User: The target is a toxin from Hyphomicrobiales, possibly just one domain of it: MAPASGTYAIAPEALRDLETIWTYGAEIWSVDQADRYLDELVLAFDRVGRTPTLFRECLEFTPPVRIYPFSSHLIVYIGVGGEVTILRVLGGGQDWQAILRAID

The starting nanobody, numbered sequentially like the target, is: EVQLQASGGGLVQAGGSLRLSCAASGSIRSFWYTAWYRQSPGKERELVAKSLRDYTKYADSVKGRFTISNDAAKNTVDLQMNSLKPEDTAVYYCNAIPEQINTSSGLYRGVWGQGTQVTVSS

In silico complex, binder last:
């Protein structure tokens, strides 16, 4: 049977984050490495789409978000009523806390 | 909610062609990410072809023989398979992140389709 259906939504900002990550990776490392990393990120989205509560809610933000540390990035998502939305994919070196407060 | 329905599989002689199609439900503006995977019994699922905006990538074993394409007007993710070999025998799965028209948030949604069997005989 096909892999278990995990569905998720992706905010426009998260799509831009992915494009930035790919472009940087292609310039600094290689197209192949950037492409492989993007594939892994998409599979990580599927992982939290299947299990929305995999990571705890960070209540210090409004609305609360869940943060999935993945390699050098943080996958920021929410799970409401079993529906997952990927809000951002931020670098660990970015001021991600300030960025997330601006979403409020 | 978007769903994907795969079709086009079947039995074909080596050297033949098949076109797989994965139809997306709902009103779709574009596809940000589309992919076809395949899985043979006892093996892990492998990426066959993918498209990210204008960038495409193929598994080495299918380069030059397979072509992935999208048709937003038909809401399909297609895989044209030419010069088929017995080793292409597998269940094929589509995966996509379509952009939905008329959602209040303008969201994209990652979705998997059901598998469709492709069998290539000698």

Reply: All structures, and every verdict on whether binding rises, falls or holds, are computed rather than measured.

User: True or false: K57R/L107M/Y108W would outperform the starting nanobody.

Reply: True, it is predicted to bind far better and becomes the current lead. In CDR2, K57 pairs only with target D35, whereas R57 bridges D35 and D39 and rests against the target's R36 despite their like charge. In CDR3, M107 sits more firmly on target A9, while W108 keeps the backbone hydrogen bond to target I10 and the contact with L15. This step alone cannot divide the credit.

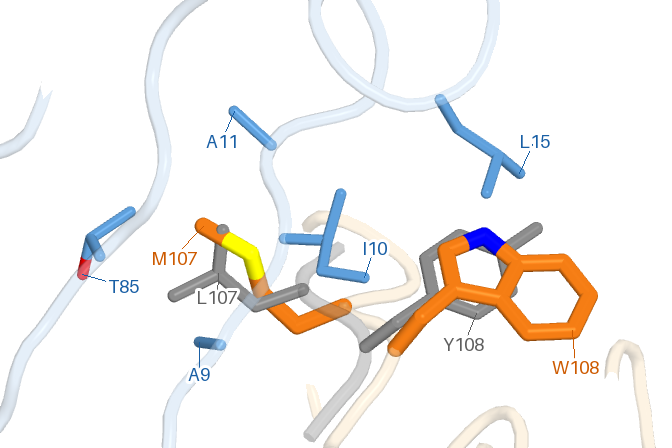
Y108W and L107M near target A9, I10 and L15, with old side chains gray, new ones orange and target residues blue. Each close-up shows one of several predicted models, with close polar atoms joined by dashes; only those that persist from model to model count as bonds in the text.

User: Report the expected binding outcome of L52I/R57S/G110L relative to the current lead.

Reply: Likely much impaired, with no reliable pose. In the lead, L52 lies against target W22 and L38, R57 holds two aspartates, and G110 makes a backbone hydrogen bond with target Y8. Serine cannot replace those salt bridges, though any of the three substitutions could contribute.

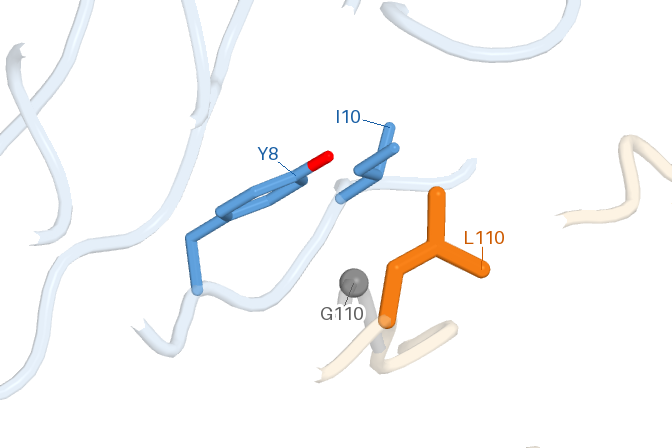
G110L beside target Y8 and I10.

User: With W32L/L52I/N95S, is binding tightened or loosened?

Reply: Greatly loosened, by the look of the prediction, and the binder has no dependable placement. W32 in CDR1 covers target L15, L18, E19 and L38, next to the patch under L52, while N95 only grazes target V42. Leucine may be too small to replace the ring, but its effect is not isolated.

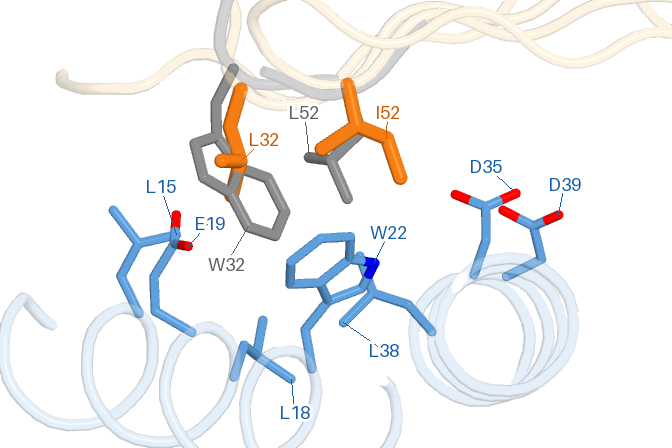
W32L and L52I, laid onto the earlier pose, near target L15, L18, W22 and L38.

User: True or false: R57K would outperform the current lead.

Reply: False, it is predicted to underperform badly. Lysine keeps the charge but only brushes target D32 and D35, losing both salt bridges, and binder I97 comes away from target V42. Arginine's broad guanidinium group seems better able to span two carboxylates, which suggests it contributes to the first step's gain.

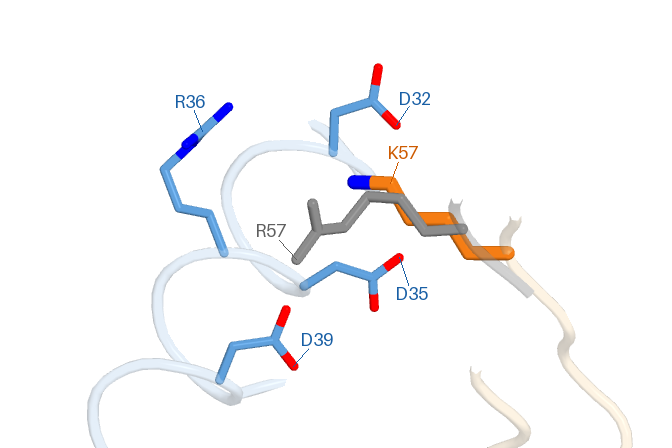
R57K among target D32, D35, R36 and D39.

User: What is the expected outcome of I97V?

Reply: Likely far weaker binding, with no trustworthy pose. I97 in CDR3 touches both I10 on a target strand and V42 on a helix. Valine is one carbon shorter and may fail to span that hydrophobic gap.

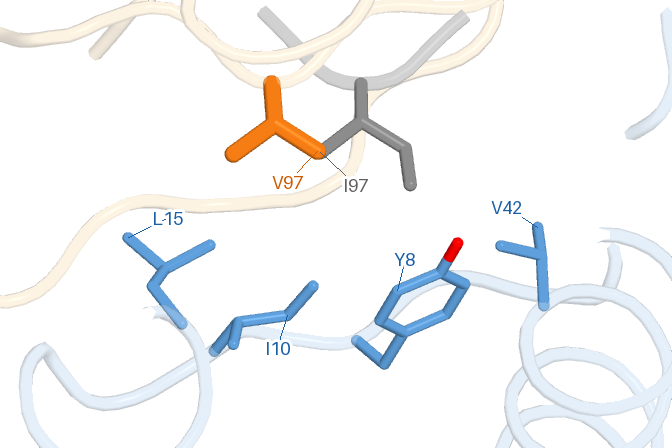
I97V near target Y8, I10 and V42.

User: Does W32Y/Y33N/G110W tighten or loosen binding?

Reply: It loosens it sharply in the prediction, leaving the pose unresolved. The lead's Y33 hydrogen-bonds to target D39 and leans on V42, two jobs that a short asparagine would struggle to combine. The ring over target L15 and L18 also changes, and bulk arrives beside Y8, so no single cause stands out.

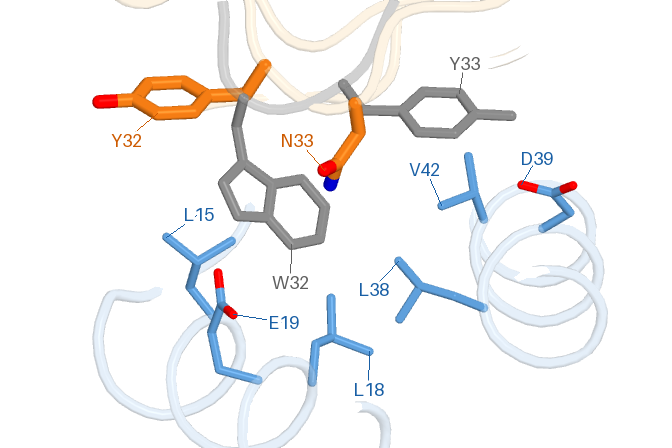
W32Y and Y33N, laid onto the earlier pose, near target L15, E19, D39 and V42.

User: True or false: W32F/L52F would outperform the current lead.

Reply: True, by a wide predicted margin, and both substitutions carry forward. F32 still covers target L15, L18 and E19, though it gives up tryptophan's hydrogen bond to E19 and its contact with L38. F52 meets target W22 and L38 as leucine does, and binder Y55 now also rests on W22. A smaller ring beside a larger one may fit this mostly hydrophobic surface better, but neither is tried alone.

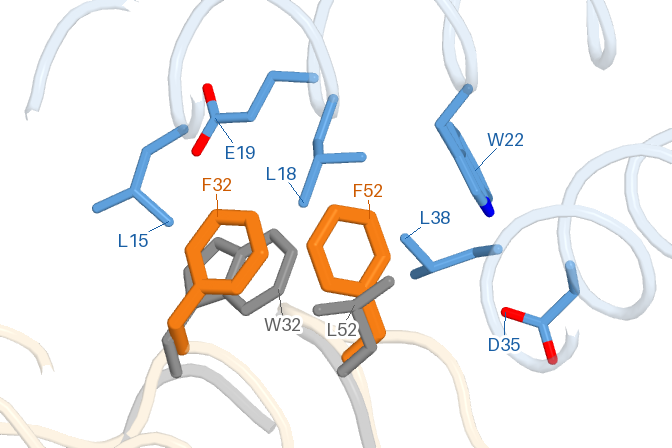
W32F and L52F against target L15, L18, E19, W22 and L38.

User: Report the expected outcome of Y33L/I97V.

Reply: Likely much impaired. L33 loses the hydrogen bond to target D39 and only skims L38 and V42, while V97 loses V42 and hardly reaches I10. Both remain hydrophobic, so reach and the tyrosine hydroxyl probably matter.

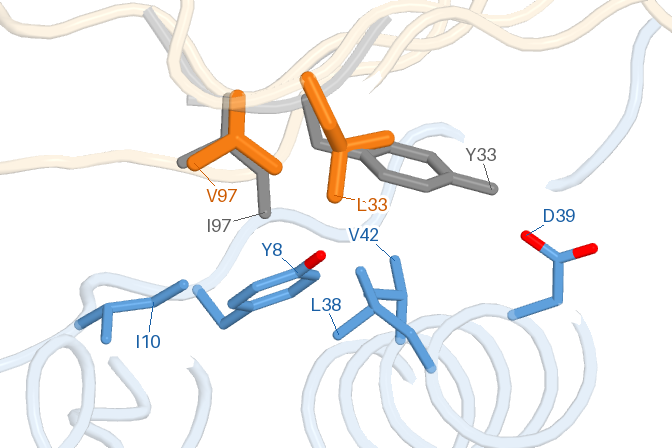
Y33L and I97V near target I10, L38, D39 and V42.

User: With R57K/W108V/G110N, is binding tightened or loosened?

Reply: Much loosened, according to the model, and the pose shifts. K57 pairs with target D35 alone. V108 keeps its backbone bond to target I10, but N110 trades glycine's backbone pairing with Y8 for other contacts with that residue. Binder Y33 loses target L38, D39 and V42, and new contacts elsewhere apparently do not compensate.

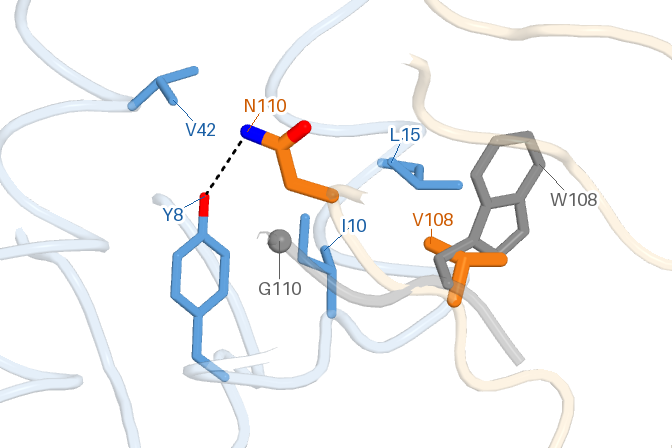
W108V and G110N near target Y8, I10, L15 and V42.

User: True or false: R109K would outperform the current lead.

Reply: False, it is predicted to fall far short, with no settled pose. R109 in CDR3 forms a salt bridge with E83 on a target strand. Lysine is also positive, so arginine's reach or hydrogen-bonding geometry may be what counts.

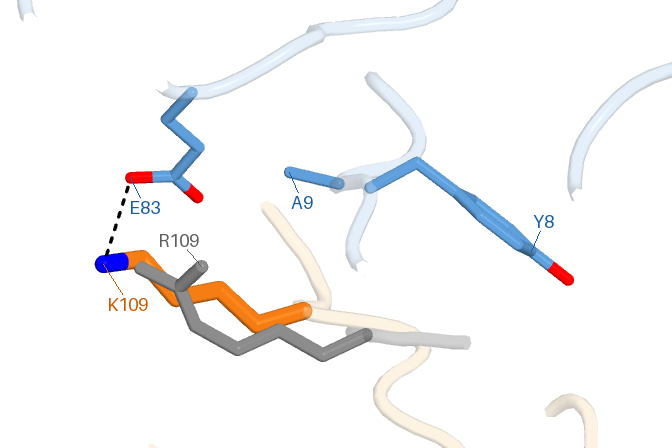
R109K near target Y8, A9 and E83.

User: What binding outcome is expected for Y55D?

Reply: Likely a large loss. Y55 in CDR2 lies against target W22 and V31. Aspartate removes that packing and puts a negative charge near target D35, where repulsion is plausible. Binder R57 gains a salt bridge to target D32, seemingly too little to offset this.

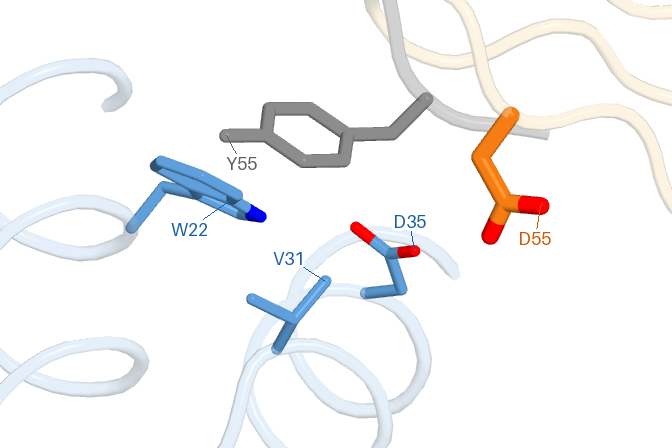
Y55D near target W22, V31 and D35.

User: Does G110R tighten or loosen binding?

Reply: It loosens it greatly, going by the prediction. Arginine adds a salt bridge to target D46 and packs against Y8 and V42, but the backbone bond to Y8 disappears and binder Y33 loses target L38 and V42. A side chain here appears to wedge apart contacts worth more than those it adds.

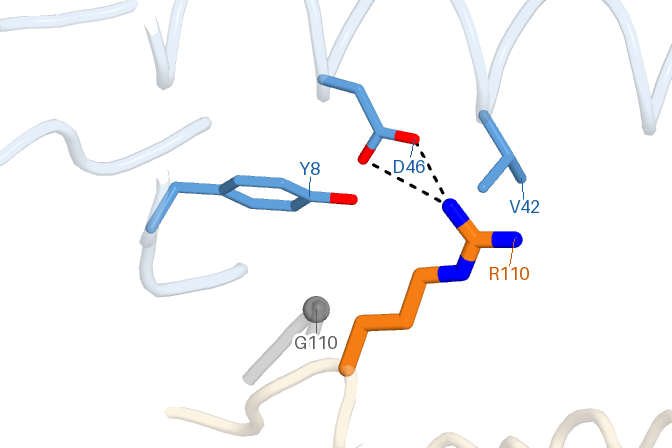
G110R among target Y8, V42 and D46.

User: True or false: M107I would outperform the current lead.

Reply: True, it is predicted to bind better, and it becomes the current lead. In this background, methionine and isoleucine both make only glancing contact with target A9, so the contacts do not explain the gain. A β-branched residue might favor an extended CDR3 backbone, but that is conjecture.

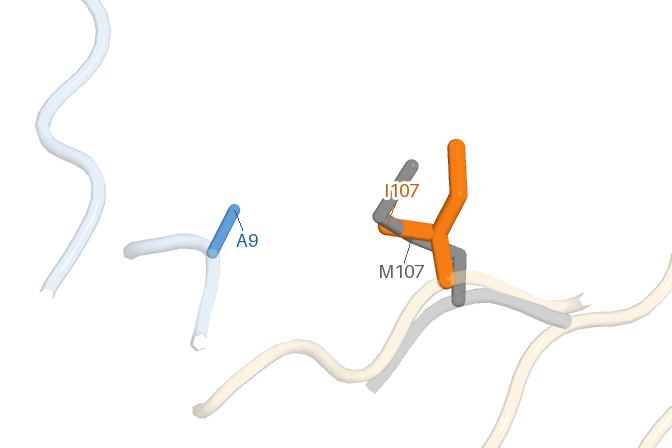
M107I beside target A9.

User: Report the expected outcome of K50N/I107G.

Reply: Likely much impaired, with no credible pose. K50 in CDR2 bridges target D35 and D39, which neutral asparagine cannot do. Glycine at binder position 107 gives up little contact but may make the loop too flexible, and the two effects cannot be separated.

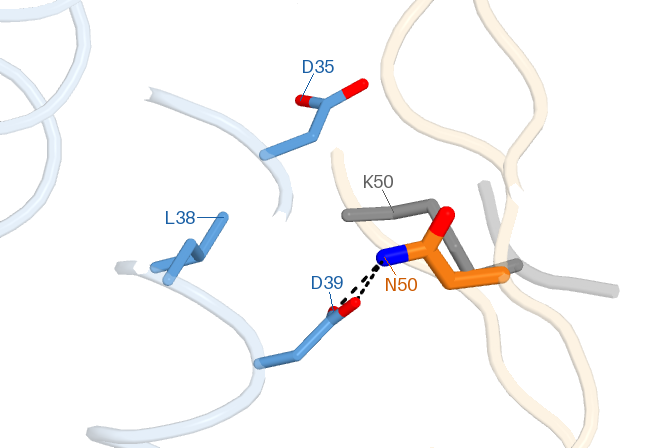
K50N near target D35, L38 and D39.

User: With T34A/R109H, is binding tightened or loosened?

Reply: Loosened, as modelled, though not drastically. Binder position 34 has no stable target contact with either residue. H109 rests on target A9 and lacks the salt bridge to E83. That is the visible loss, although T34A could act indirectly on the nanobody's fold.

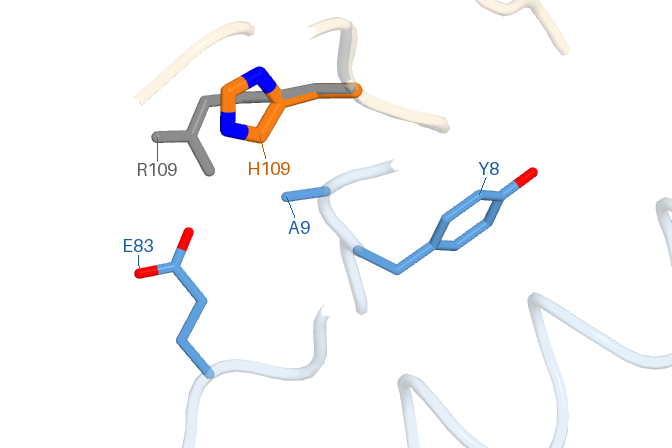
R109H near target Y8, A9 and E83.

User: True or false: Y33T/Y55F would outperform the current lead.

Reply: False, it is expected to do far worse, and its placement is uncertain. Threonine is probably too short to copy Y33's contacts with target L38, D39 and V42. F55 keeps the ring that meets target W22, V31 and D35, so whether the missing hydroxyl matters remains open.

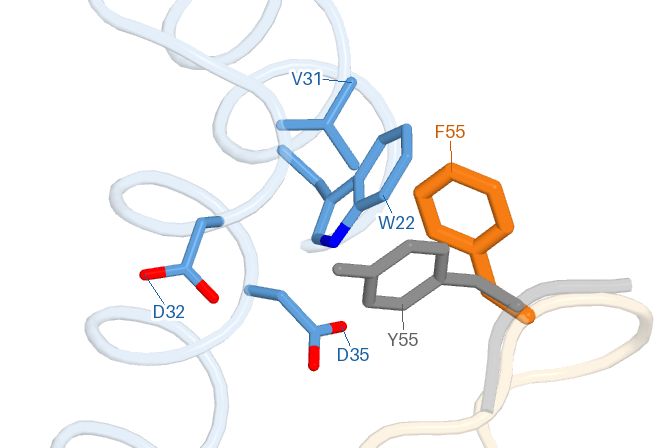
Y55F, laid onto the earlier pose, near target W22, V31 and D35.

User: What is the expected outcome of K50D/F52M/R109N?

Reply: Likely a severe drop, with no convincing pose. D50 brings a negative charge to the position that pairs with target D35 and D39, M52 removes the ring against target W22 and L38, and N109 cannot form a salt bridge with target E83. Each is a plausible cause.

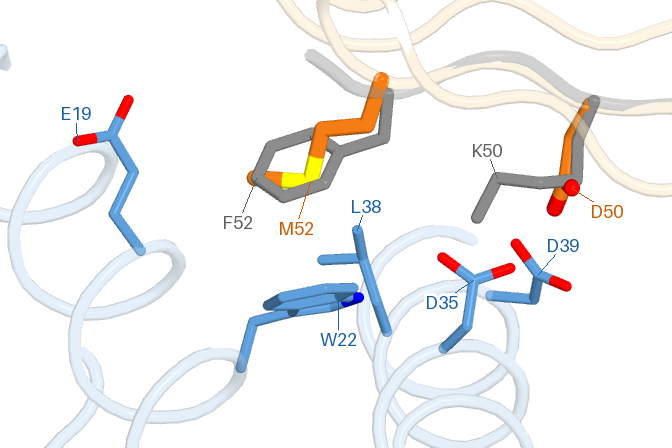
F52M and K50D, laid onto the earlier pose, near target W22, D35, L38 and D39.

User: Does G110W tighten or loosen binding?

Reply: It loosens it heavily in the prediction, and no reliable pose emerges. G110 pairs with target Y8 through its backbone. As with arginine, the likely problem is too little room for a side chain.

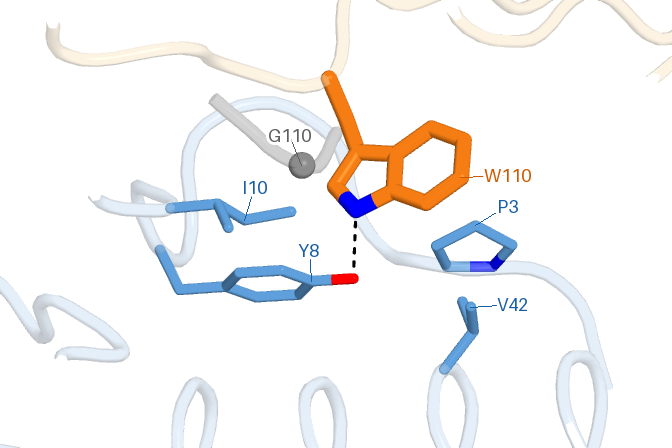
G110W near target P3, Y8, I10 and V42.

User: Which design is best overall?

Reply: The W32F/L52F/K57R/L107I/Y108W nanobody is predicted to bind far better than the start, with a confidently modelled interface: EVQLQASGGGLVQAGGSLRLSCAASGSIRSFFYTAWYRQSPGKERELVAKSFRDYTRYADSVKGRFTISNDAAKNTVDLQMNSLKPEDTAVYYCNAIPEQINTSSGIWRGVWGQGTQVTVSS

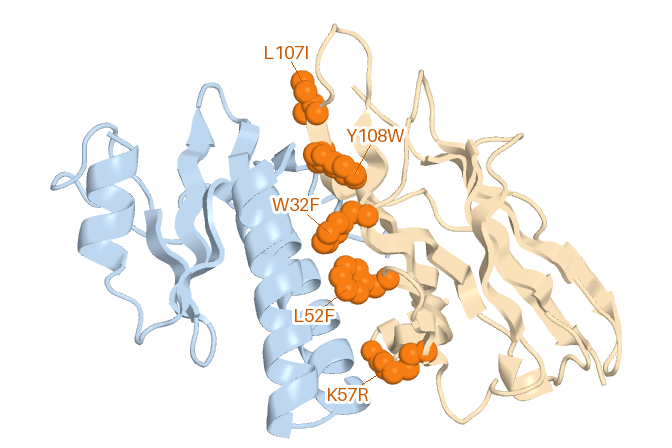
The final complex, with the target pale blue, the binder pale orange and side chains that differ from the start as orange spheres.

User: What does this target want from a binder?

Reply: The predictions favor aromatic cover on its helices: binder F32 on target L15 and L18, F52 on W22 and L38, and Y55 on W22 and V31. Binder Y33 adds both packing and a hydrogen bond to target D39, while I97 spans target I10 and V42.

Its acidic residues favor positive partners. Binder K50 and R57 pair with target D35 and D39, and R109 with E83, with arginine preferred over lysine at both 57 and 109. Binder R53 pairs with target E19, and framework Y37, Y93 and W112 extend the interface, but these are never varied.

Along the target's strand, the predictions favor backbone pairing from binder W108 to I10 and from G110 to Y8, with isoleucine preferred over methionine at binder position 107. They disfavor bulk at binder position 110, shorter side chains at 33 or 97, and negative charge near target D35 and D39.